Client: My starting design is an antibody Fv against a Brix domain-containing protein from Candidatus Micrarchaeota.

Target: MYTTSRYASTETRELAKKMAKEKEEPYTARGKKTIDQLVDFARRKGEENITVVEEHEKKPTTFALIQIDELGRWKWKRG

Starting design: VH: EVQLVESGGGLIQPGGSLRLSCAASGLTDHIDYSSWVRQAPGKGLEWVSVIVTSVFVNYADSVKGRFTISRDNSKNTLYLQMNSLRAEDTAVYYCARDGYPDISWGQGTLVTVSS VL: DIQMTQSPSSLSASVGDRVTITCQASQDVGKYLNWYQQKPGKAPKLLIYDAKNLETGVPSRFSGSGSGTDFTFTISSLQPEDIATYYCQQYLGFKLTFGQGTRLEIK

Predicted starting complex, target first:
């Protein structure tokens, strides 16, 4: 599942949407969601991973990966 | 573990074209981006191009308009199409892939552009 | 394009010395700076990612610090196997730039 960091620029949101479409995975807007809320949403969609597109100076720059286990517990997988 | 093997290097005349390949093997969990980096003999590292999935590409100014990065997801292979080659393009070309948690590098392929 | 300037261009030090290499970006790159080691005939090896994070399997004598435009790479106690060329590399906006490199030799 794909989302962005909070307050992401249009360019970053559009990149996340395009990546989700290519991977045939869901996209969700970040908004004010906490990590737990993102995890709950991903689990309802049957997703085990969340890719967060992060930016600096309004430019998409890197990715952070959240890995979700069978019990709904989560951890960052780098970064 | 991810292993990367570059191929397609060789000797070419100025104005010629080559296509480099970078085949990935091993466990490739999640690869969001890949890049080409080159190193001229006795010189430093120079970034050439990046591809993010298949939806975003970027190039160094020195190669923009002459080089095209692409990928074939069915073959897990990265490509660099190099057109209008110049003597200053002579280098070892490395592919690099960020597969979380690690970045992997190939051993490089030599491109020599000379008359 | 963002220019990366390393200092010094070359360095000679003794085993056990503290070695410091600096890197300056022409604009704010946040934390998005990596440090690489390259030995002759080998591919580059990532040592430090995102300014200060030690890559897995890298000895703890290597460290990095800084953010924005000014970055520092340190070897706390130089070892014979640390003979290499070191590069900083920024990746803001997926447009990457390497510094010119620092050649490290042991006296």
């Amino acid at each position: 599942m794909y989302t962005t960091s909070r307050y992401a620029s249009t360019e970053t949101r559009e990149l996340a949407k395009k990546m989700a479409k290519e991977k045939e995975e869901p996209y969700t807007a970040r908004g004010k969601k906490t990590i737990d809320q993102l995890v709950d949403f991903a689990r309802r969609k049957g997703e085990e991973n969340i890719t967060v597109v992060e930016e600096h100076e309004k430019k998409p720059t890197t990715f952070a990966l959240i890995q979700i286990d069978e019990l709904g517990r989560w951890k960052w997988k780098r970064g | 573990e991810v292993q990367l093997v570059e191929s397609g290097g060789g000797l070419i005349q100025p104005g010629g074209s080559l296509r480099l390949s970078c085949a990935a093997s091993g466990l490739t969990d999640h690869i969001d981006y890949s890049s080409w980096v080159r190193q001229a003999p006795g010189k430093g590292l120079e970034w050439v191009s990046v591809i993010v999935t298949s939806v975003f590409v970027n190039y160094a100014d020195s190669v923009k308009g002459r080089f095209t990065i692409s990928r074939d997801n069915s073959k897990n292979t990265l490509y660099l199409q190099m057109n209008s080659l110049r003597a200053e393009d002579t280098a070892v070309y490395y592919c690099a892939r960020d597969g979380y948690p690690d970045i992997s590098w190939g051993q490089g392929t030599l491109v020599t552009v000379s008359s | 394009d963002i220019q990366m300037t390393q200092s010094p261009s070359s360095l000679s030090a003794s085993v056990g010395d503290r070695v410091t290499i600096t890197c300056q970006a022409s604009q704010d790159v946040g934390k998005y700076l990596n440090w690489y080691q390259q030995k002759p005939g080998k591919a580059p090896k990532l040592l430090i990612y995102d300014a200060k994070n030690l890559e897995t399997g890298v000895p703890s004598r290597f460290s990095g610090s800084g953010s924005g435009t000014d970055f520092t790479f340190t070897i706390s106690s130089l070892q014979p196997e640390d003979i290499a060329t070191y590069y900083c590399q920024q990746y803001l906006g997926f447009k990457l730039t390497f510094g010119q490199g620092t050649r490290l030799e042991i006296k």

How does it sit?

Consultant: VH lies against the target's helical Lys18, Met19 and Glu22 and reaches Phe63 and Arg78. VL covers target His56 and the strand from Pro60 to Phe63. Binder residues carry VH or VL here, the rest are the target's, and numbering is sequential along each chain. All structures and outcomes are computed, with no measurement to confirm them.

Client: What about VL leucine 92 to proline and VL phenylalanine 94 to tyrosine?

Consultant: That candidate ranks far lower. The original residues rest on His56 and Pro60 through Phe63, respectively. Proline may distort the loop, but no reliable pose emerges to show it.

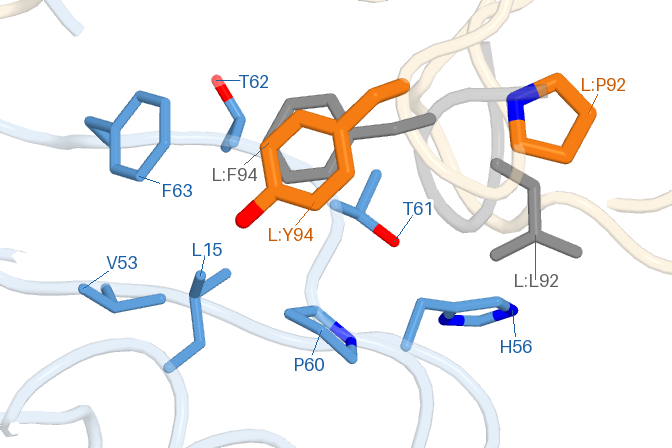
VL Pro92 and VL Tyr94 near His56 and Phe63, with old side chains gray, new ones orange and target residues blue. In every panel, a dashed line is a polar contact in that particular model; the text counts only contacts that most of the models share.

Client: VH proline 101 to histidine, with VL leucine 92 to valine?

Consultant: This comes out far ahead in the prediction and becomes the parent for further swaps. VH His101 keeps the Arg78 contacts, VL Val92 still meets His56, and VL Asp28 gains a backbone hydrogen bond to His56. That hardly explains so large a gain.

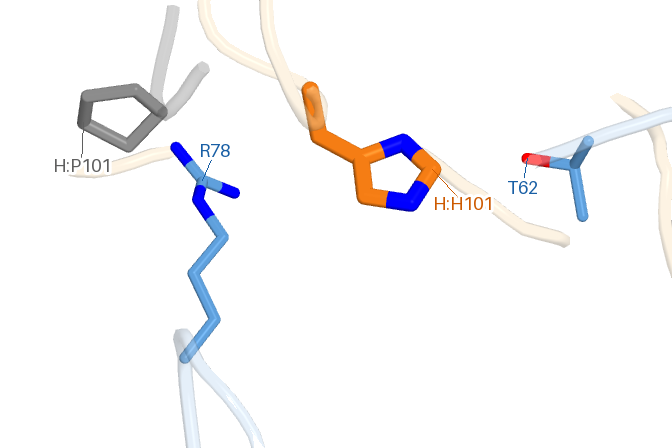
VH proline 101 to histidine, beside Thr62 and Arg78.

Client: VH aspartate 32 to tyrosine and VH valine 55 to tryptophan?

Consultant: The pair is predicted to be harmless but no better, so the parent stays. VH Tyr32 adds Thr51, while VH Trp55 keeps Lys18 but loses Met19 and Glu22, perhaps an even trade.

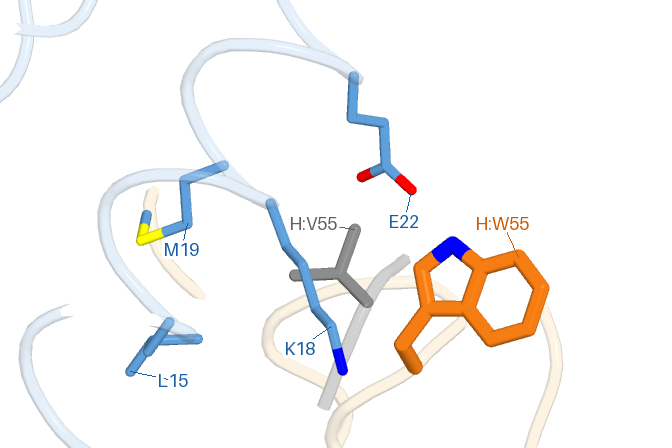
VH valine 55 to tryptophan, near Lys18, Met19 and Glu22.

Client: VH tyrosine 100 to phenylalanine, plus, in VL, tyrosine 32 to glutamate, tyrosine 49 to proline and phenylalanine 94 to asparagine?

Consultant: The predicted effect is strongly negative. No dependable pose results, but removing the VL rings that cover His56 and the Pro60 strand is a plausible cause.

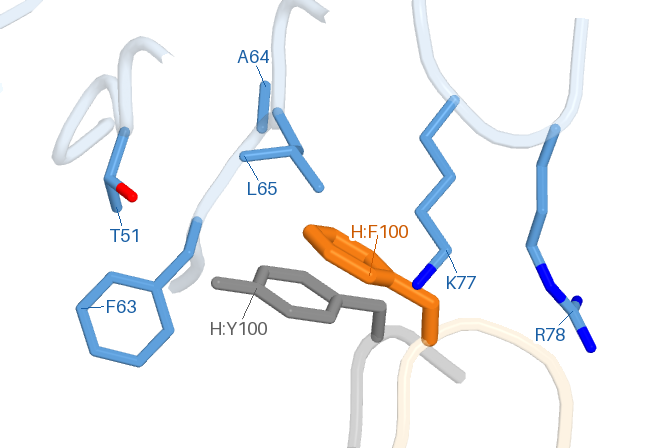
VH tyrosine 100 to phenylalanine, near Leu65 and Arg78.

Client: VH isoleucine 31 to proline and VH tyrosine 100 to leucine?

Consultant: This ranks higher and is the new parent. VH Ile31 has no stable contact, whereas proline nestles against Tyr2, Met19, Thr51 and Phe63. VH Leu100 keeps Leu65, adds packing against Lys77 and Arg78, and bonds backbone to backbone with Gly79. Both seem to suit this largely nonpolar surface.

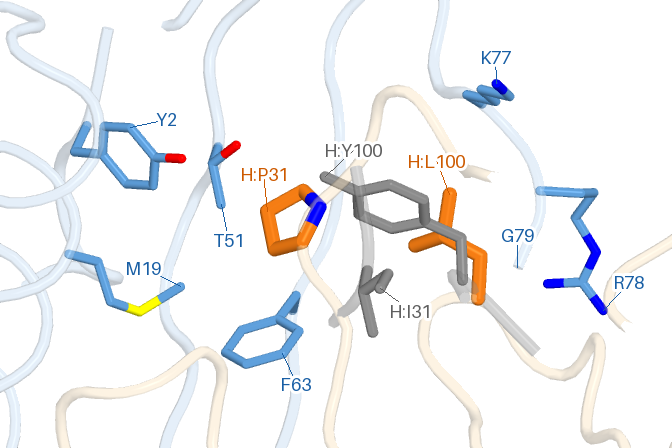
The swaps to VH Pro31 and VH Leu100, near Met19, Phe63 and Lys77.

Client: VH aspartate 32 to asparagine, VH glycine 99 to aspartate, VL tyrosine 49 to lysine and VL glycine 93 to glutamate?

Consultant: Together they are predicted to be harmful. VL Glu93 gains a salt bridge to Lys59 but approaches Glu11, which may repel it. The bridge from VH Asp29 to Lys77 also disappears.

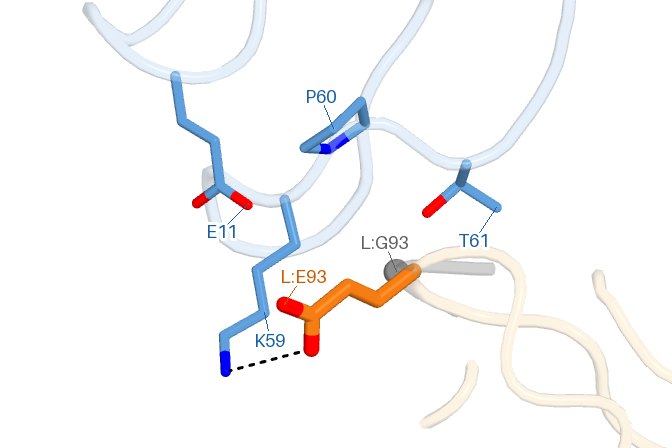
VL glycine 93 to glutamate, near Glu11 and Lys59.

Client: VH aspartate 32 to glutamate and VL phenylalanine 94 to asparagine?

Consultant: That falls far behind in the prediction. VH Glu32 makes no lasting contact. VL Asn94 hydrogen-bonds to the Pro60 backbone, probably poor compensation for a ring lying across Pro60, Thr61 and Phe63.

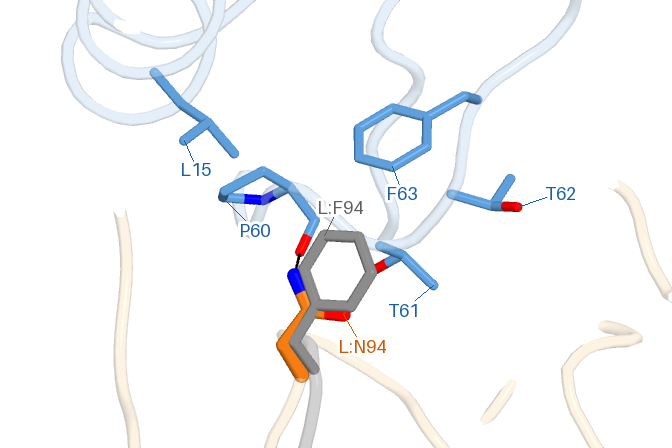
VL phenylalanine 94 to asparagine, beside Pro60, Thr61 and Phe63.

Client: VH glycine 99 to serine, plus, in VL, glycine 30 to threonine, tyrosine 49 to histidine and phenylalanine 94 to tyrosine?

Consultant: It ranks far lower. VL Tyr94 loses Phe63, and VL Thr30 trades a backbone hydrogen bond to His56 for packing. Even an added hydroxyl may be unwelcome, though four swaps share the blame.

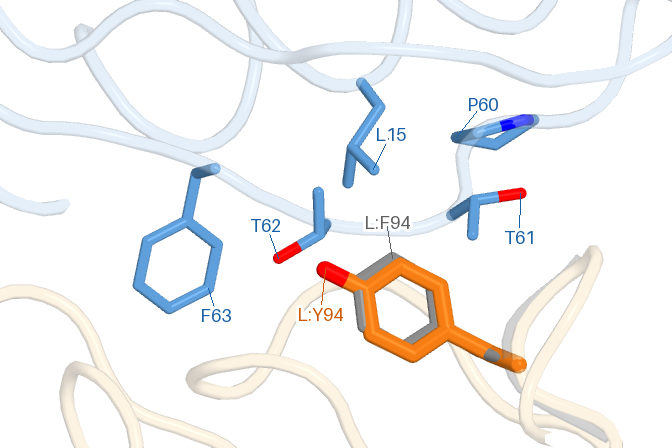
VL phenylalanine 94 to tyrosine, beside Pro60 and Phe63.

Client: VH glycine 99 to leucine and VL phenylalanine 94 to leucine?

Consultant: The predicted effect is negative. VH Leu99 finds no steady partner, and VL Leu94 holds Pro60 and Thr61 but misses Phe63, suggesting that being hydrophobic is not enough there.

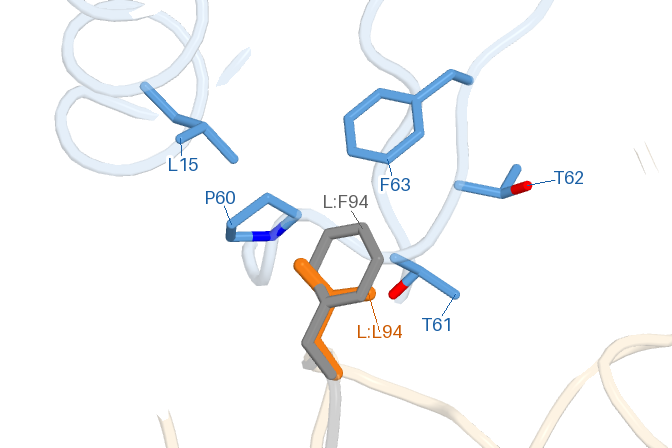
VL phenylalanine 94 to leucine, near Pro60 and Phe63.

Client: VH proline 31 to lysine, with VL valine 92 back to leucine?

Consultant: This is predicted to be very harmful. VL Leu92 still touches His56, but VH Lys31 gives up all of proline's packing, probably because a flexible, charged side chain fits that patch badly.

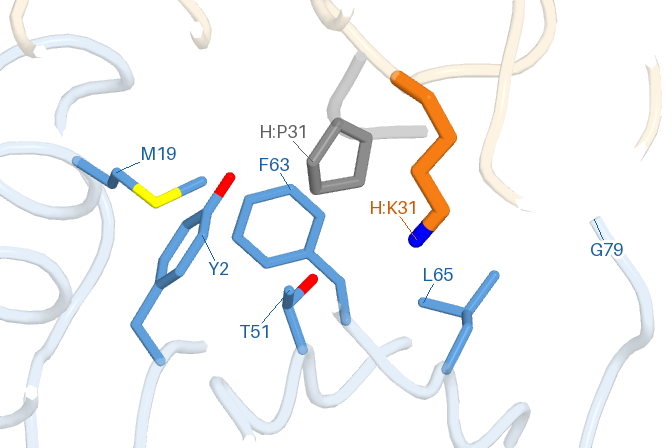
VH proline 31 to lysine, near Tyr2, Met19, Thr51 and Phe63.

Client: VL asparagine 53 to leucine and VL tyrosine 91 to serine?

Consultant: The candidate ranks lower. VL position 53 has no steady contact either way, so the likelier cause is small VL Ser91 only grazing Thr61, where the ring rests in the parent.

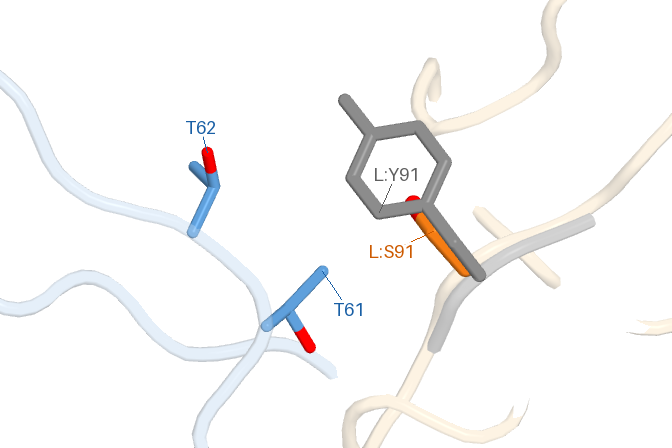
VL tyrosine 91 to serine, beside Thr61 and Thr62.

Client: VL glycine 93 to serine and VL phenylalanine 94 to histidine?

Consultant: They come out far behind in the prediction. The parent grips the Pro60 strand here through backbone bonds and packing. A more polar ring may upset that, but there is no trustworthy pose to inspect.

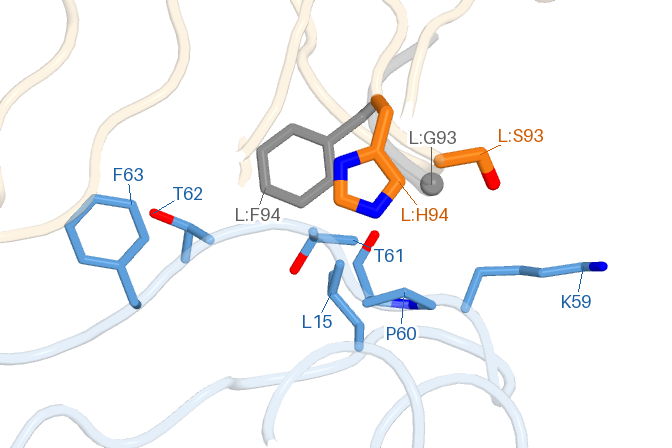
The swaps to VL Ser93 and VL His94, near Pro60, Thr61 and Phe63.

Client: VH aspartate 32 to serine and VH aspartate 98 to threonine?

Consultant: The predicted effect is neutral, and the parent stays. Before and after, VH position 32 only brushes Phe63 and VH position 98 has no stable contact.

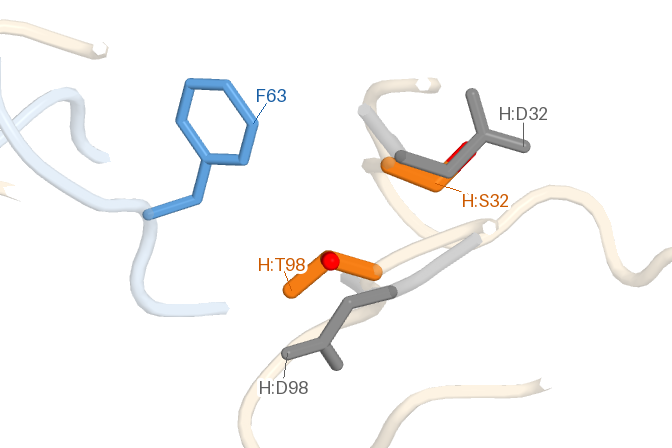
The swaps to VH Ser32 and VH Thr98, with Phe63.

Client: In VH, aspartate 32 to serine, valine 55 to threonine and phenylalanine 56 to tyrosine, plus VL glycine 93 to asparagine?

Consultant: The set is predicted to be helpful, and all four carry forward. VH Tyr56 keeps Leu15, adds Pro60 and hydrogen-bonds to Glu11. VH Thr55 loses Met19 and Glu22 but gains a backbone bond to Lys18. VL Asn93 keeps the backbone bonds and meets Lys59 without glutamate's charge. VH Ser32 remains marginal, and no single swap can be credited.

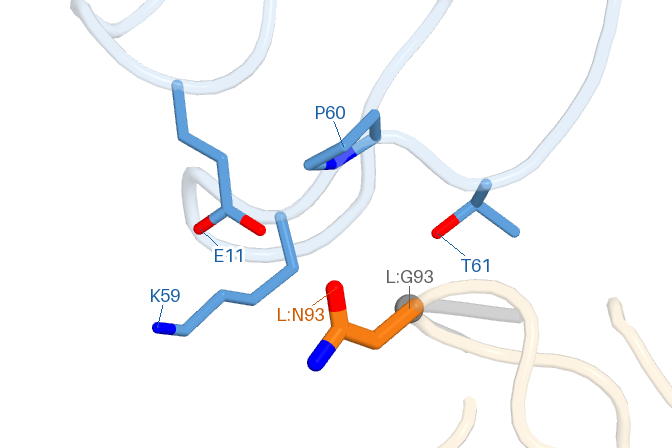
VL glycine 93 to asparagine, near Glu11, Lys59 and Pro60.

Client: In VH, histidine 30 to glutamine, tyrosine 56 to isoleucine and leucine 100 to glutamate, plus VL tyrosine 32 to alanine?

Consultant: That ranks far lower. The pose shifts, VH Ile56 lacks the Glu11 bond, VH Gln30 and VH Glu100 leave Leu65, and VL Ala32 loses His56 and Thr62. New polar contacts with Lys77 and Arg78 apparently cannot compensate.

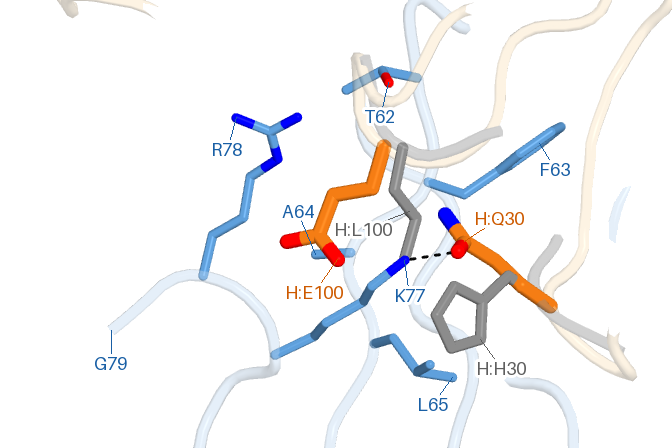
The swaps to VH Gln30 and VH Glu100, near Leu65, Lys77 and Arg78.

Client: VH proline 31 to threonine and VH serine 54 to glycine?

Consultant: Here the predicted effect is negative. VH Thr31 hydrogen-bonds to Tyr2 and Thr51 but loses Leu65, while VH Gly54 keeps only the backbone bond to Glu22. Either loss could matter.

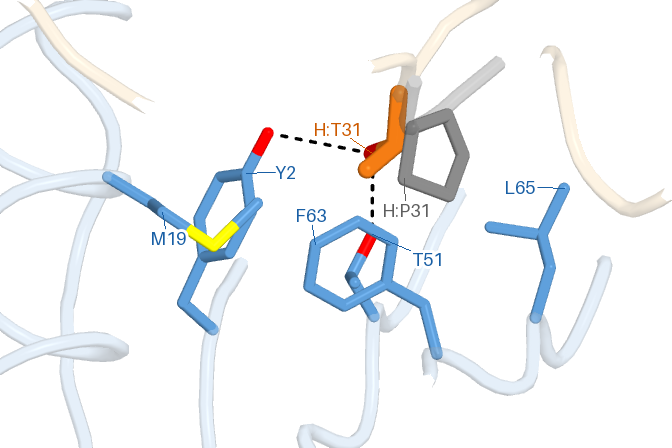
VH proline 31 to threonine, near Tyr2, Thr51 and Leu65.

Client: VL glycine 30 to leucine and VL tyrosine 49 to glutamate?

Consultant: This comes out behind in the prediction. VL Glu49 gains a salt bridge to Arg78, but His56 loses hydrogen bonds from VL positions 28 and 30. Leucine's bulk may push that loop out of place.

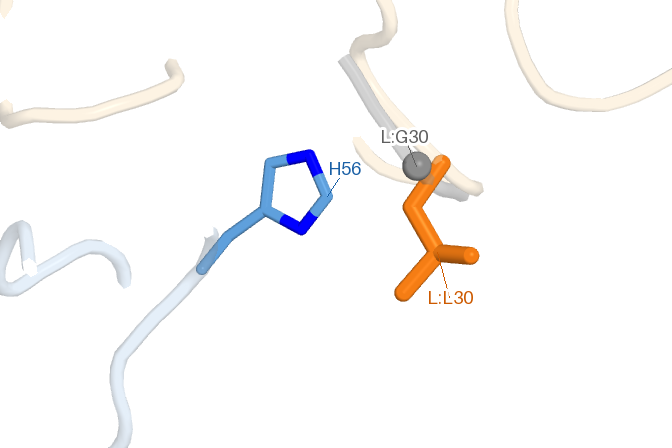
VL glycine 30 to leucine, beside His56.

Client: VL tyrosine 32 to phenylalanine and VL tyrosine 91 to phenylalanine?

Consultant: They rank about level with the parent, which stays. VL Phe32 still covers His56, Thr61 and Thr62, and VL Phe91 still meets Thr61, so the hydroxyls look dispensable.

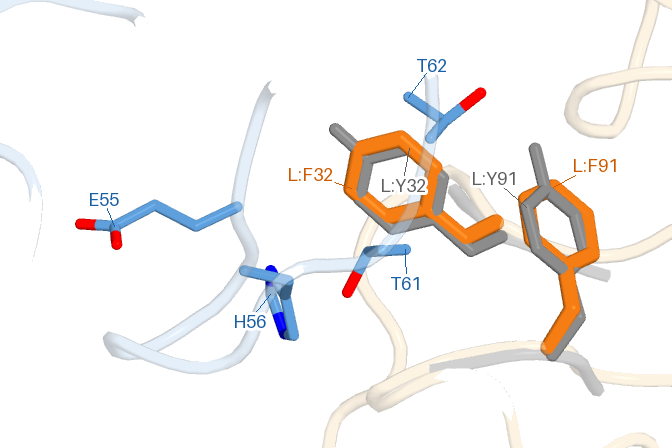
The swaps to VL Phe32 and VL Phe91, near His56, Thr61 and Thr62.

Client: Which design is best overall?

Consultant: The current parent, which ranks far higher than the start and has a confidently predicted interface. It carries VH Pro31, Ser32, Thr55, Tyr56, Leu100 and His101, with VL Val92 and Asn93.

Its sequence: VH: EVQLVESGGGLIQPGGSLRLSCAASGLTDHPSYSSWVRQAPGKGLEWVSVIVTSTYVNYADSVKGRFTISRDNSKNTLYLQMNSLRAEDTAVYYCARDGLHDISWGQGTLVTVSS VL: DIQMTQSPSSLSASVGDRVTITCQASQDVGKYLNWYQQKPGKAPKLLIYDAKNLETGVPSRFSGSGSGTDFTFTISSLQPEDIATYYCQQYVNFKLTFGQGTRLEIK

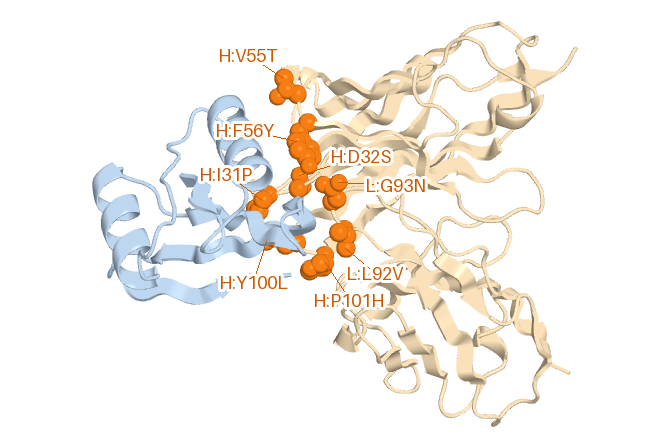
The whole final complex, target pale blue and binder pale orange, with changed side chains as orange spheres.

Client: So what does this target want?

Consultant: The predictions favor nonpolar cover over Phe63 and Leu65 from VH Pro31 and VH Leu100, and rings along the Pro60 strand: phenylalanine at VL 94, and tyrosine or phenylalanine at VL 32 and 91. Around these, they favor uncharged hydrogen-bonding residues: VH Ser54, Thr55 and Tyr56 facing the target's helix, and VL Asn93 with its backbone against the strand. Beside His56, they favor compact VL Gly30 and VL Val92.

They disfavor replacing VL Phe94, shrinking the other VL rings, enlarging VL Gly30, or putting charge at VH 31, VH 100 or VL 93. Because the swaps come in groups, each of these preferences is an inference.